The starting design was a helical minibinder of 65 residues, set against the 17.2 kDa protein 1 in RecA 5'region from Betaproteobacteria, or possibly one domain of it. Each effect described here comes from scoring a predicted structure, and neither structures nor outcomes were confirmed by experiment.

Target sequence: MLQNISKKFIDQNFLLGVAESCTGGLLAKKITDESGSSSWFDCGFVTYSNESKIRMLGVNIESIEEFGAVSREVAQEMAIGVQKNSRAIFSISITGIAGPNGGSLEKPVGTVHVCFAFKENVLKDYKLELSGERSSIREQTVSFIIEELDKLTFSDQI

Starting binder sequence: QEPLTQEQMTLIKILGQIPVENARRIAKKEGFTMEQLKRALKYMEENGQKEAAKNLKKKIEELSQ

Here is the predicted structure of the unmutated complex.
Amino acid sequence: MLQNISKKFIDQNFLLGVAESCTGGLLAKKITDESGSSSWFDCGFVTYSNESKIRMLGVNIESIEEFGAVSREVAQEMAIGVQKNSRAIFSISITGIAGPNGGSLEKPVGTVHVCFAFKENVLKDYKLELSGERSSIREQTVSFIIEELDKLTFSDQI
Amino acid sequence: QEPLTQEQMTLIKILGQIPVENARRIAKKEGFTMEQLKRALKYMEENGQKEAAKNLKKKIEELSQ
């Protein structure tokens, strides 16, 4: 999967950037597990606090106040912020609740929002409702993203 | 009429793979005309990109509503 993904980016000469909160850099680690990732991966932002989302990615404080940091709206702003603050033309953002604490009735532990963006356009939004312990929720999030990115066709090859 | 750039062709290919409301918003923002979308479809068909062409053809129909 990862080798197919890297080929798509390299063939198009596209750079990927990521923004992570609850996954703590696990997506960036997965992407960089293979040598040569610098040819298609530009950077990762680990914006764990609300302040870092605002300062590093330009997330609107009003969006955090109205929708919460774990929301479709904040995930979208994070993904766009990656592109505005890096060389990436394709970006992926993650914000969620890995637990064991921090959940609510409306947003239980395992709620994770993911956004894919390309050329400053939001392509897809995902709301994941995952189960398990903190480490498992983080790993499931990254696995989901790799699978969805592998499915997306954007080179001349299928 | 100007040729589509590599980035524009890539984005149009992606339009066939995302929800129609997102595709409509992106096409409007990028200024893609129906003619450009149909030209991209023809290119995909001529170059053997069958799944991408199928997806885009269906999306064009949805966008025409």
């Amino acid at each position: 999967m990862l080798q197919n993904i890297s080929k798509k980016f390299i063939d198009q000469n596209f750079l990927l950037g990521v923004a992570e909160s609850c996954t703590g850099g696990l997506l960036a680690k997965k992407i960089t597990d293979e040598s040569g990732s610098s040819s298609w991966f530009d950077c990762g932002f680990v914006t764990y606090s609300n302040e870092s989302k605002i300062r590093m990615l330009g997330v609107n404080i009003e969006s955090i106040e109205e929708f919460g940091a774990v929301s479709r709206e904040v995930a979208q702003e994070m993904a766009i912020g990656v592109q505005k603050n890096s060389r990436a033309i394709f970006s992926i953002s993650i914000t969620g609740i890995a637990g064991p604490n921090g959940g609510s009735l409306e947003k239980p532990v395992g709620t994770v929002h993911v956004c894919f963006a390309f050329k400053e356009n939001v392509l897809k939004d995902y709301k994941l409702e995952l189960s398990g312990e903190r480490s498992s929720i983080r790993e499931q999030t990254v696995s989901f993203i790799i699978e969805e990115l592998d499915k997306l066709t954007f080179s001349d090859q299928i | 009429q100007e040729p589509l750039t590599q980035e524009q062709m890539t984005l149009i290919k992606i339009l066939g793979q995302i929800p129609v409301e997102n595709a409509r918003r992106i096409a409007k923002k990028e200024g893609f005309t129906m003619e450009q979308l149909k030209r991209a479809l023809k290119y995909m068909e001529e170059n053997g990109q069958k799944e991408a062409a199928k997806n885009l053809k269906k999306k064009i129909e949805e966008l025409s509503q």

The binder's first helix laid T10, L11 and I14 on a hydrophobic patch formed by target F14, F118, L123 and F154, while K13 and Q17 reached the target's C-terminal loop. Its second helix followed the target's strand and turn from K119 to L123, mostly through polar contacts. Every step mutated the best binder so far, called the template, and was judged against it.

The first step was E30Y, in the binder's second helix, where the glutamate formed a salt bridge with target K119 and a hydrogen bond with N121. The mutation was strongly disfavored by the calculation, and the starting design remained the template. The variant could not be placed on the target with confidence. Tyrosine is bulky and uncharged, so the loss of the charge pairing is a plausible cause.

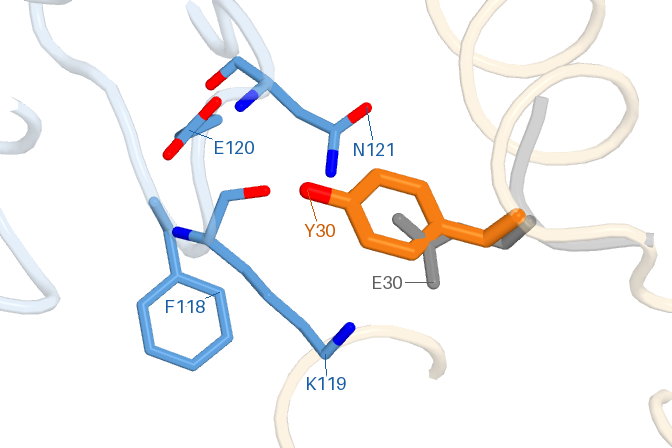
E30Y is overlaid on the template's pose near target K119 and N121, with the old side chain in gray, the new one in orange and target residues in blue. Dashes in these pictures mark polar contacts in a single prediction; the text follows the consensus of the predictions, so the two can differ.

Next came K13Y, in the first helix. The lysine lay against target T153 and F154, hydrogen-bonded to the backbone of S155 and paired with D156. The modelled interface improved, and Y13 entered the template. The tyrosine rested on F154 and S155, and binder Q17 gained a hydrogen bond to target T153, although binder Q6 and E7 lost some contacts. An aromatic ring beside F154 may be worth more than an exposed salt bridge, which must compete with water.

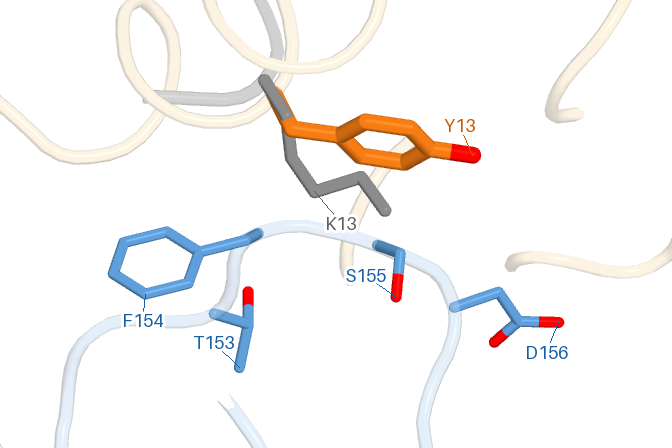
K13Y is shown with target T153, F154, S155 and D156.

I26V and R39E were then made together. I26, in the second helix, touched target N121, while R39, in the third, had no lasting contact with the target. The pair ranked better and both were kept. V26 still touched N121, and E39 stayed out of the interface. Binder E30 recovered its bonds to target K119 and N121, and Q6 its bond to Q12, while K29 lost one to N121. The smaller valine may have let the helix settle closer, but the credit cannot be divided between the mutations.

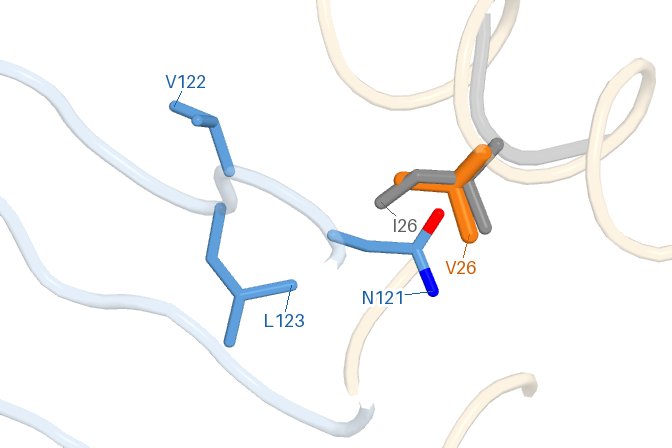
I26V is shown beside target N121, V122 and L123.

The following step combined E7N and I14L in the first helix. E7 leaned on target I89, and I14 sat among F118, L123 and F154. This variant was predicted to bind much more weakly and was dropped. No reliable pose emerged. Asparagine removes a charge and leucine moves a branch point within the hydrophobic patch, and this step alone could not tell which mattered.

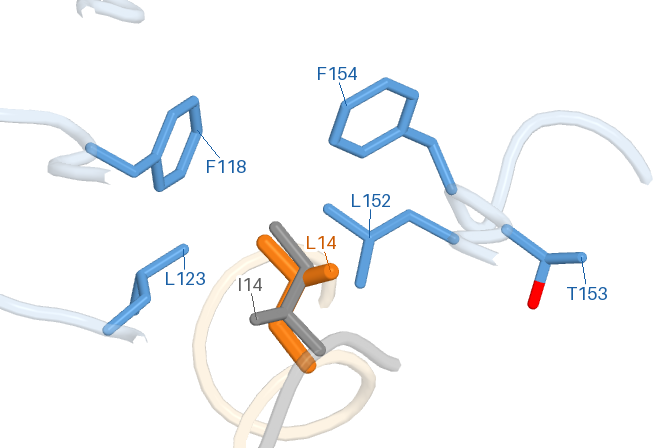
I14L is shown among target F118, L123, L152, T153 and F154.

Y13K, paired with E30D, restored the original lysine where the tyrosine had met target F154 and S155, and shortened the acid that bonded to K119 and N121. The result ranked far worse, so the template stood. The model could not settle on a pose. Since K13 had been compatible with one in the starting design, suspicion falls on the aspartate's shorter reach, though E30D was not tested alone.

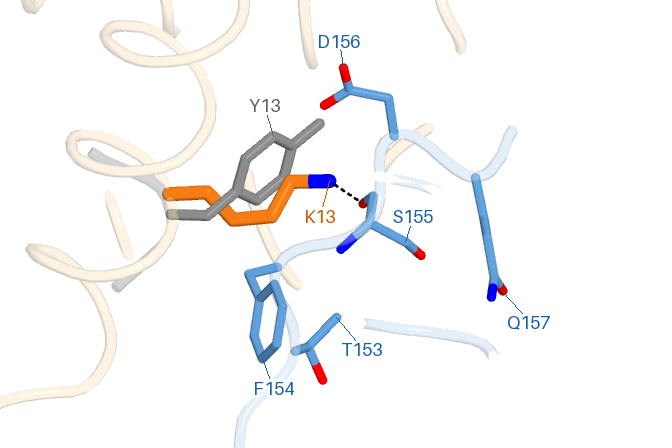
Y13K is shown against the target segment from T153 to Q157.

I14T changed only the binder isoleucine lying among target F118, L123 and F154. The modelled interface deteriorated sharply, and I14 was retained. The variant's position on the target was uncertain. Threonine keeps isoleucine's branching near the backbone but is smaller and carries a hydroxyl, so it probably covers this greasy surface poorly.

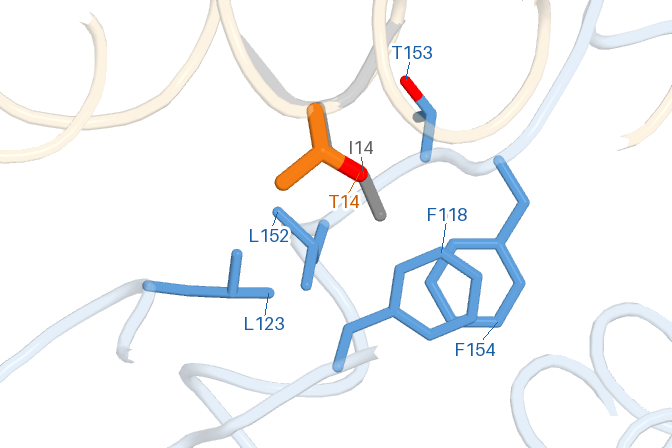
I14T is overlaid on the template's pose among target F118, L123 and F154.

E7N was then tried by itself, replacing the glutamate that touched target I89. It was heavily disfavored by the calculation and discarded. Again there was no trustworthy pose, so this mutation could account for the earlier result with I14L, leaving the leucine's own effect unknown. The modest contact with I89 hardly explains so large a loss. Glutamate's charge near target K119 may matter, as may its greater readiness to form a helix.

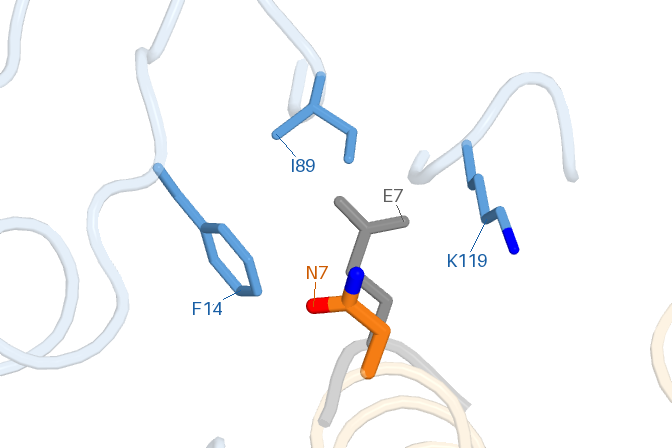
E7N is overlaid on the template's pose near target F14, I89 and K119.

E7K came with I18M, at a binder loop residue that rested on target L123 and K124; E7 still touched I89. Predicted binding was far weaker, and neither mutation was kept. With no dependable pose, the cause is open. Lysine forms helices well, but would put a positive charge near target K119, and methionine trades a compact side chain for a flexible one.

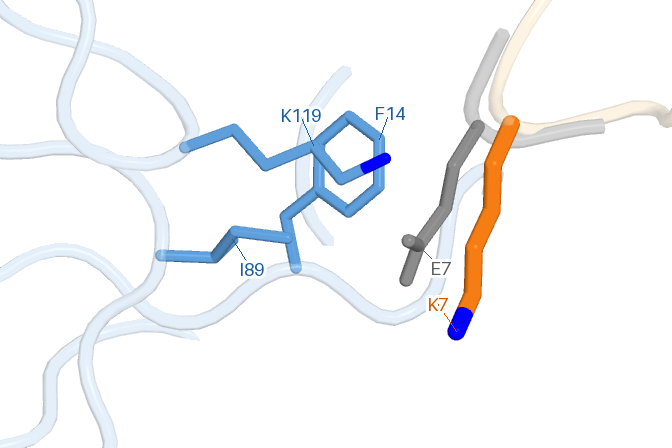
E7K is overlaid on the template's pose beside target F14, I89 and K119.

E30A cut the binder's link to target K119 and N121 back to a methyl group. It ranked far worse, and the glutamate stayed. This variant also lacked a convincing pose. Because a small replacement fared as badly as tyrosine, crowding is unlikely to be the whole explanation, and the carboxylate itself appears to be needed.

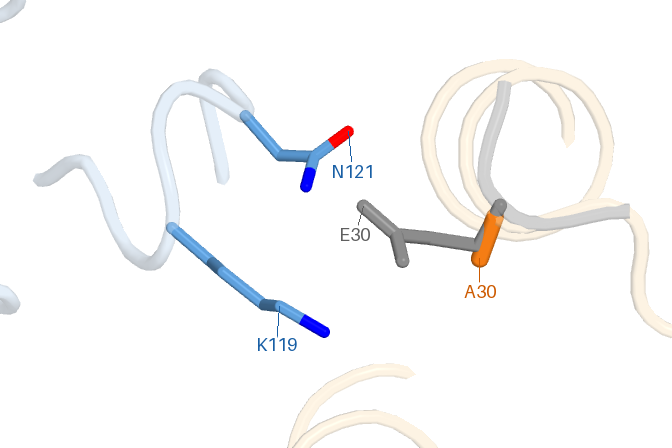
E30A is overlaid on the template's pose next to target K119 and N121.

K59V altered a lysine in the binder's fourth helix that made no persistent contact with the target. The variant was predicted to bind more tightly and became the template. The valine made no contact either. Elsewhere, binder R25 hydrogen-bonded to the backbone of target V122 and E30 pressed against K119, while T10 lost its bond to Q12 and N22 its packing on L123. These shifts do not clearly explain the gain, which was presumably indirect.

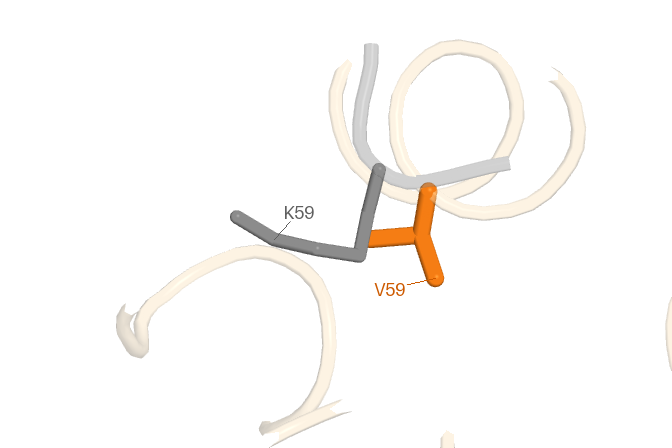
K59V is shown with no target residue close enough to draw.

T10V and R25M followed as a pair. T10, in the first helix, lay on target F14, F118 and F154, and R25, in the second, bonded to the backbone of V122. The calculation favored the combination, and both were carried forward. V10 kept the aromatic neighbors and also touched Q12, whereas M25 made no regular contact. Binder I14 now reached target L152, N22 regained L123, and K29 packed on E120 instead of bonding to its backbone. Swapping a hydroxyl for a methyl among phenylalanines makes chemical sense, but neither mutation was isolated.

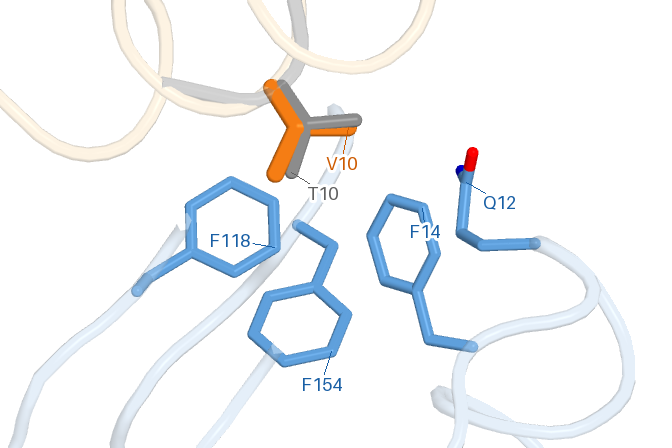
T10V is shown with target Q12, F14, F118 and F154.

K50E reversed the charge of a fourth-helix residue that only grazed target D156. The ranking was essentially unchanged, and the template kept its lysine. The glutamate made no sustained contact, suggesting that this position lies too far out for its charge to count for much.

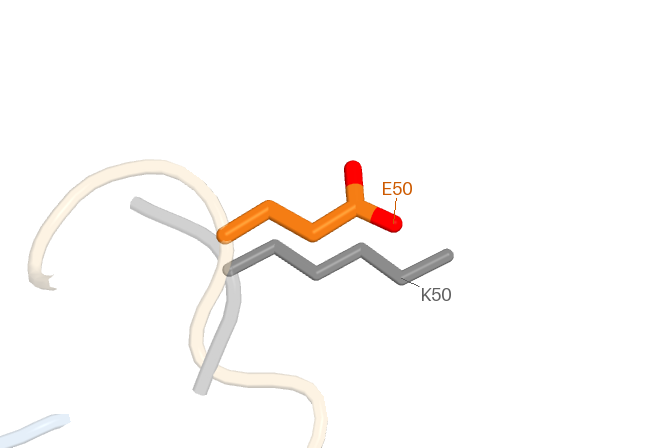
K50E is shown without target residues, none being near enough to draw.

L11Y and I14D both fell in the binder's first helix, where L11 touched target F118 and K119, and I14 touched L123, L152 and F154. The modelled interface deteriorated greatly, and the pair was rejected. No pose was credible. Burying an aspartate among hydrophobic residues would be costly, though the larger tyrosine may also have contributed.

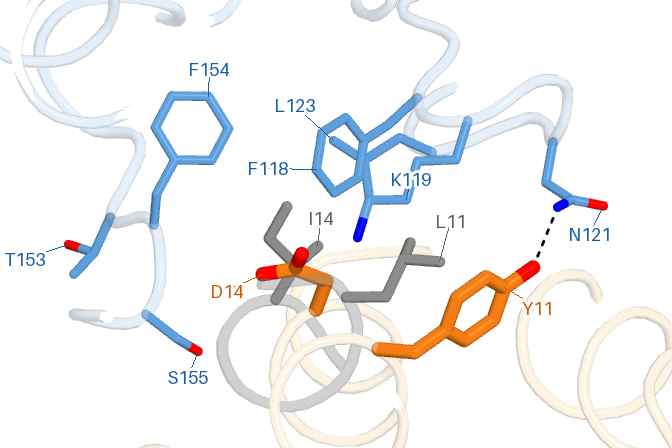
I14D and L11Y are shown with target residues including F118, K119, L123 and F154.

V26L enlarged the second-helix residue touching target N121, and with it G48I replaced a loop glycine that brushed D156. The variant ranked far worse and was set aside. L26 still met N121, while I48 had no stable contact. Binder I14 shifted from target L152 to F118, and N22 and K29 lost their packing on L123 and E120. Leucine may have nudged the helix outward, or isoleucine may have strained a loop that needed glycine's flexibility.

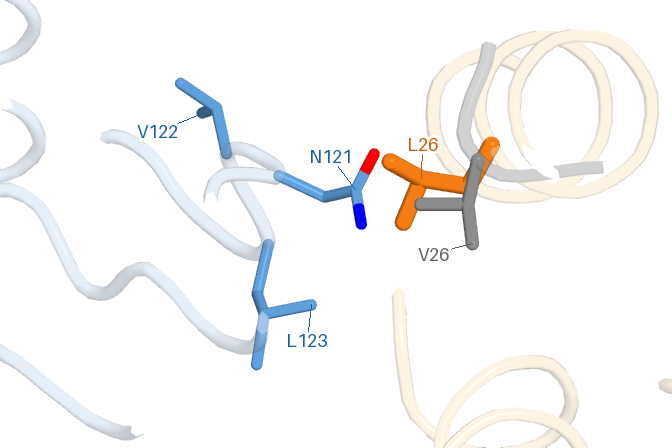
V26L is shown alongside target N121, V122 and L123.

I18Y and E30W placed aromatic rings where binder I18 had rested on target L123 and K124, and where E30 had engaged K119 and N121. Together they were strongly disfavored by the calculation, and the template was unchanged. The complex could not be modelled with confidence. Loss of the glutamate would fit the other results at position 30, so little can be concluded about Y18.

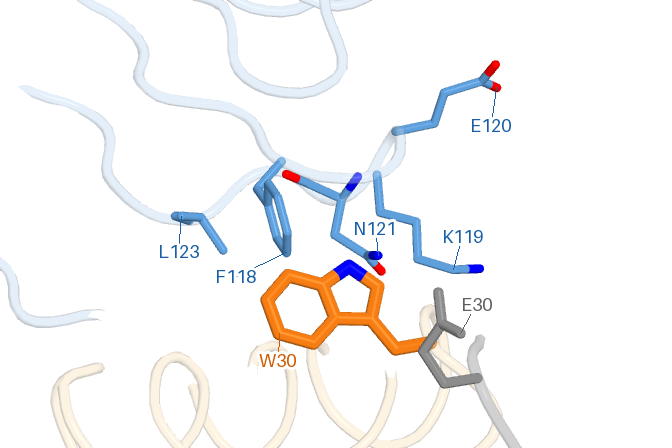
E30W is overlaid on the template's pose near target F118, K119, E120 and N121.

I14H returned to the binder isoleucine that contacted target L123, L152 and F154. The variant was predicted to bind far more weakly and was not adopted. It had no well-defined pose. As with threonine and aspartate, a polar group probably suited the patch poorly, and a flat ring may also be the wrong shape for it.

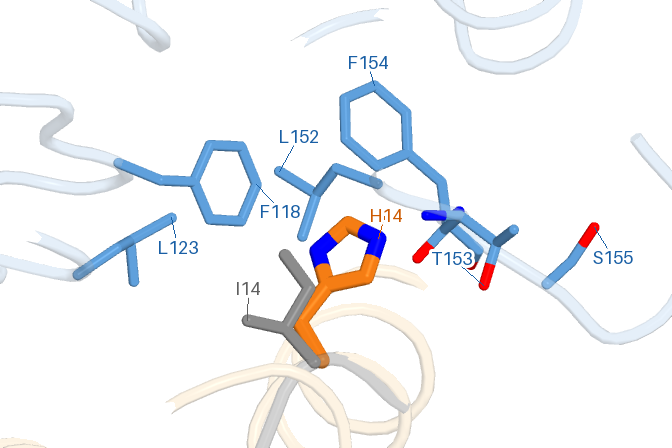
I14H is overlaid on the template's pose among target F118, L123, L152 and F154.

Q17M replaced a first-helix glutamine that packed against target L152 and T153, hydrogen-bonded to both the backbone and side chain of T153, and bonded through its own backbone to K124. It ranked worse, so Q17 remained. Methionine preserved the packing and the backbone bond but lost the bonds to T153, and binder I14 lost touch with target L152. The amide thus seems to contribute something that a nonpolar side chain of similar length cannot.

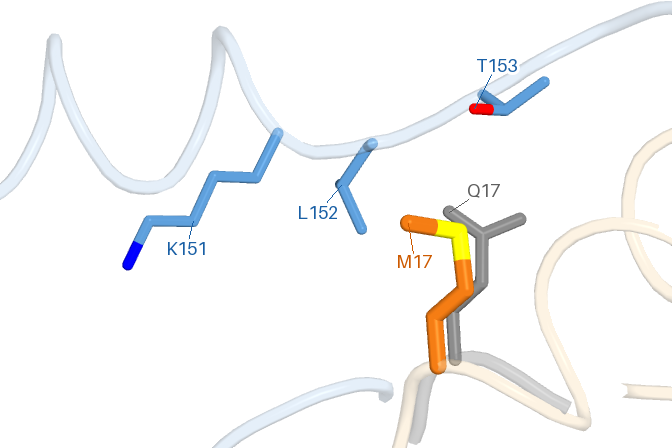
Q17M is shown with target K151, L152 and T153.

The best design was therefore the template carrying T10V, K13Y, R25M, I26V, R39E and K59V. It ranked far better than the start, and its interface was predicted with confidence.

Final binder sequence: QEPLTQEQMVLIYILGQIPVENARMVAKKEGFTMEQLKEALKYMEENGQKEAAKNLKKVIEELSQ

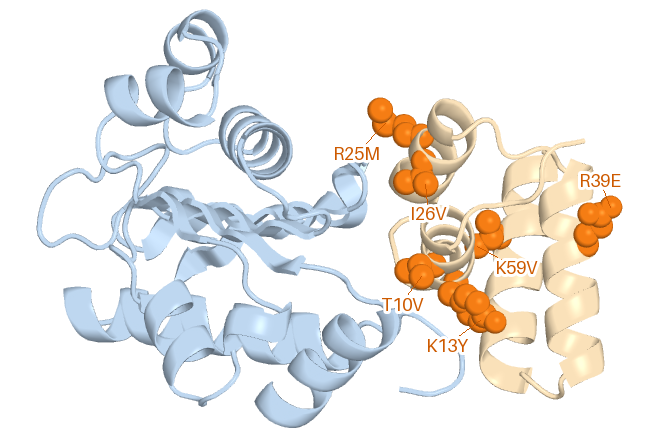
The whole final complex is shown with the target in pale blue, the binder in pale orange and the side chains that differ from the start as orange spheres.

For this target, the predictions favor a helix that covers F14, F118, L123, L152 and F154 with nonpolar side chains: isoleucine at binder position 14, supported by V10 and L11, with I18 just beyond and a tyrosine at 13 against target F154. Around that core they favor glutamine at binder position 17 to bond with target T153, glutamate at 30 to meet K119 and N121, and glutamate at 7 near I89 and K119. Valine at 10 and at 26 belonged to the best design, but each was introduced only alongside another mutation. The calculations argue against polar or charged residues at position 14, against replacing either key glutamate, and against giving up the amide at 17.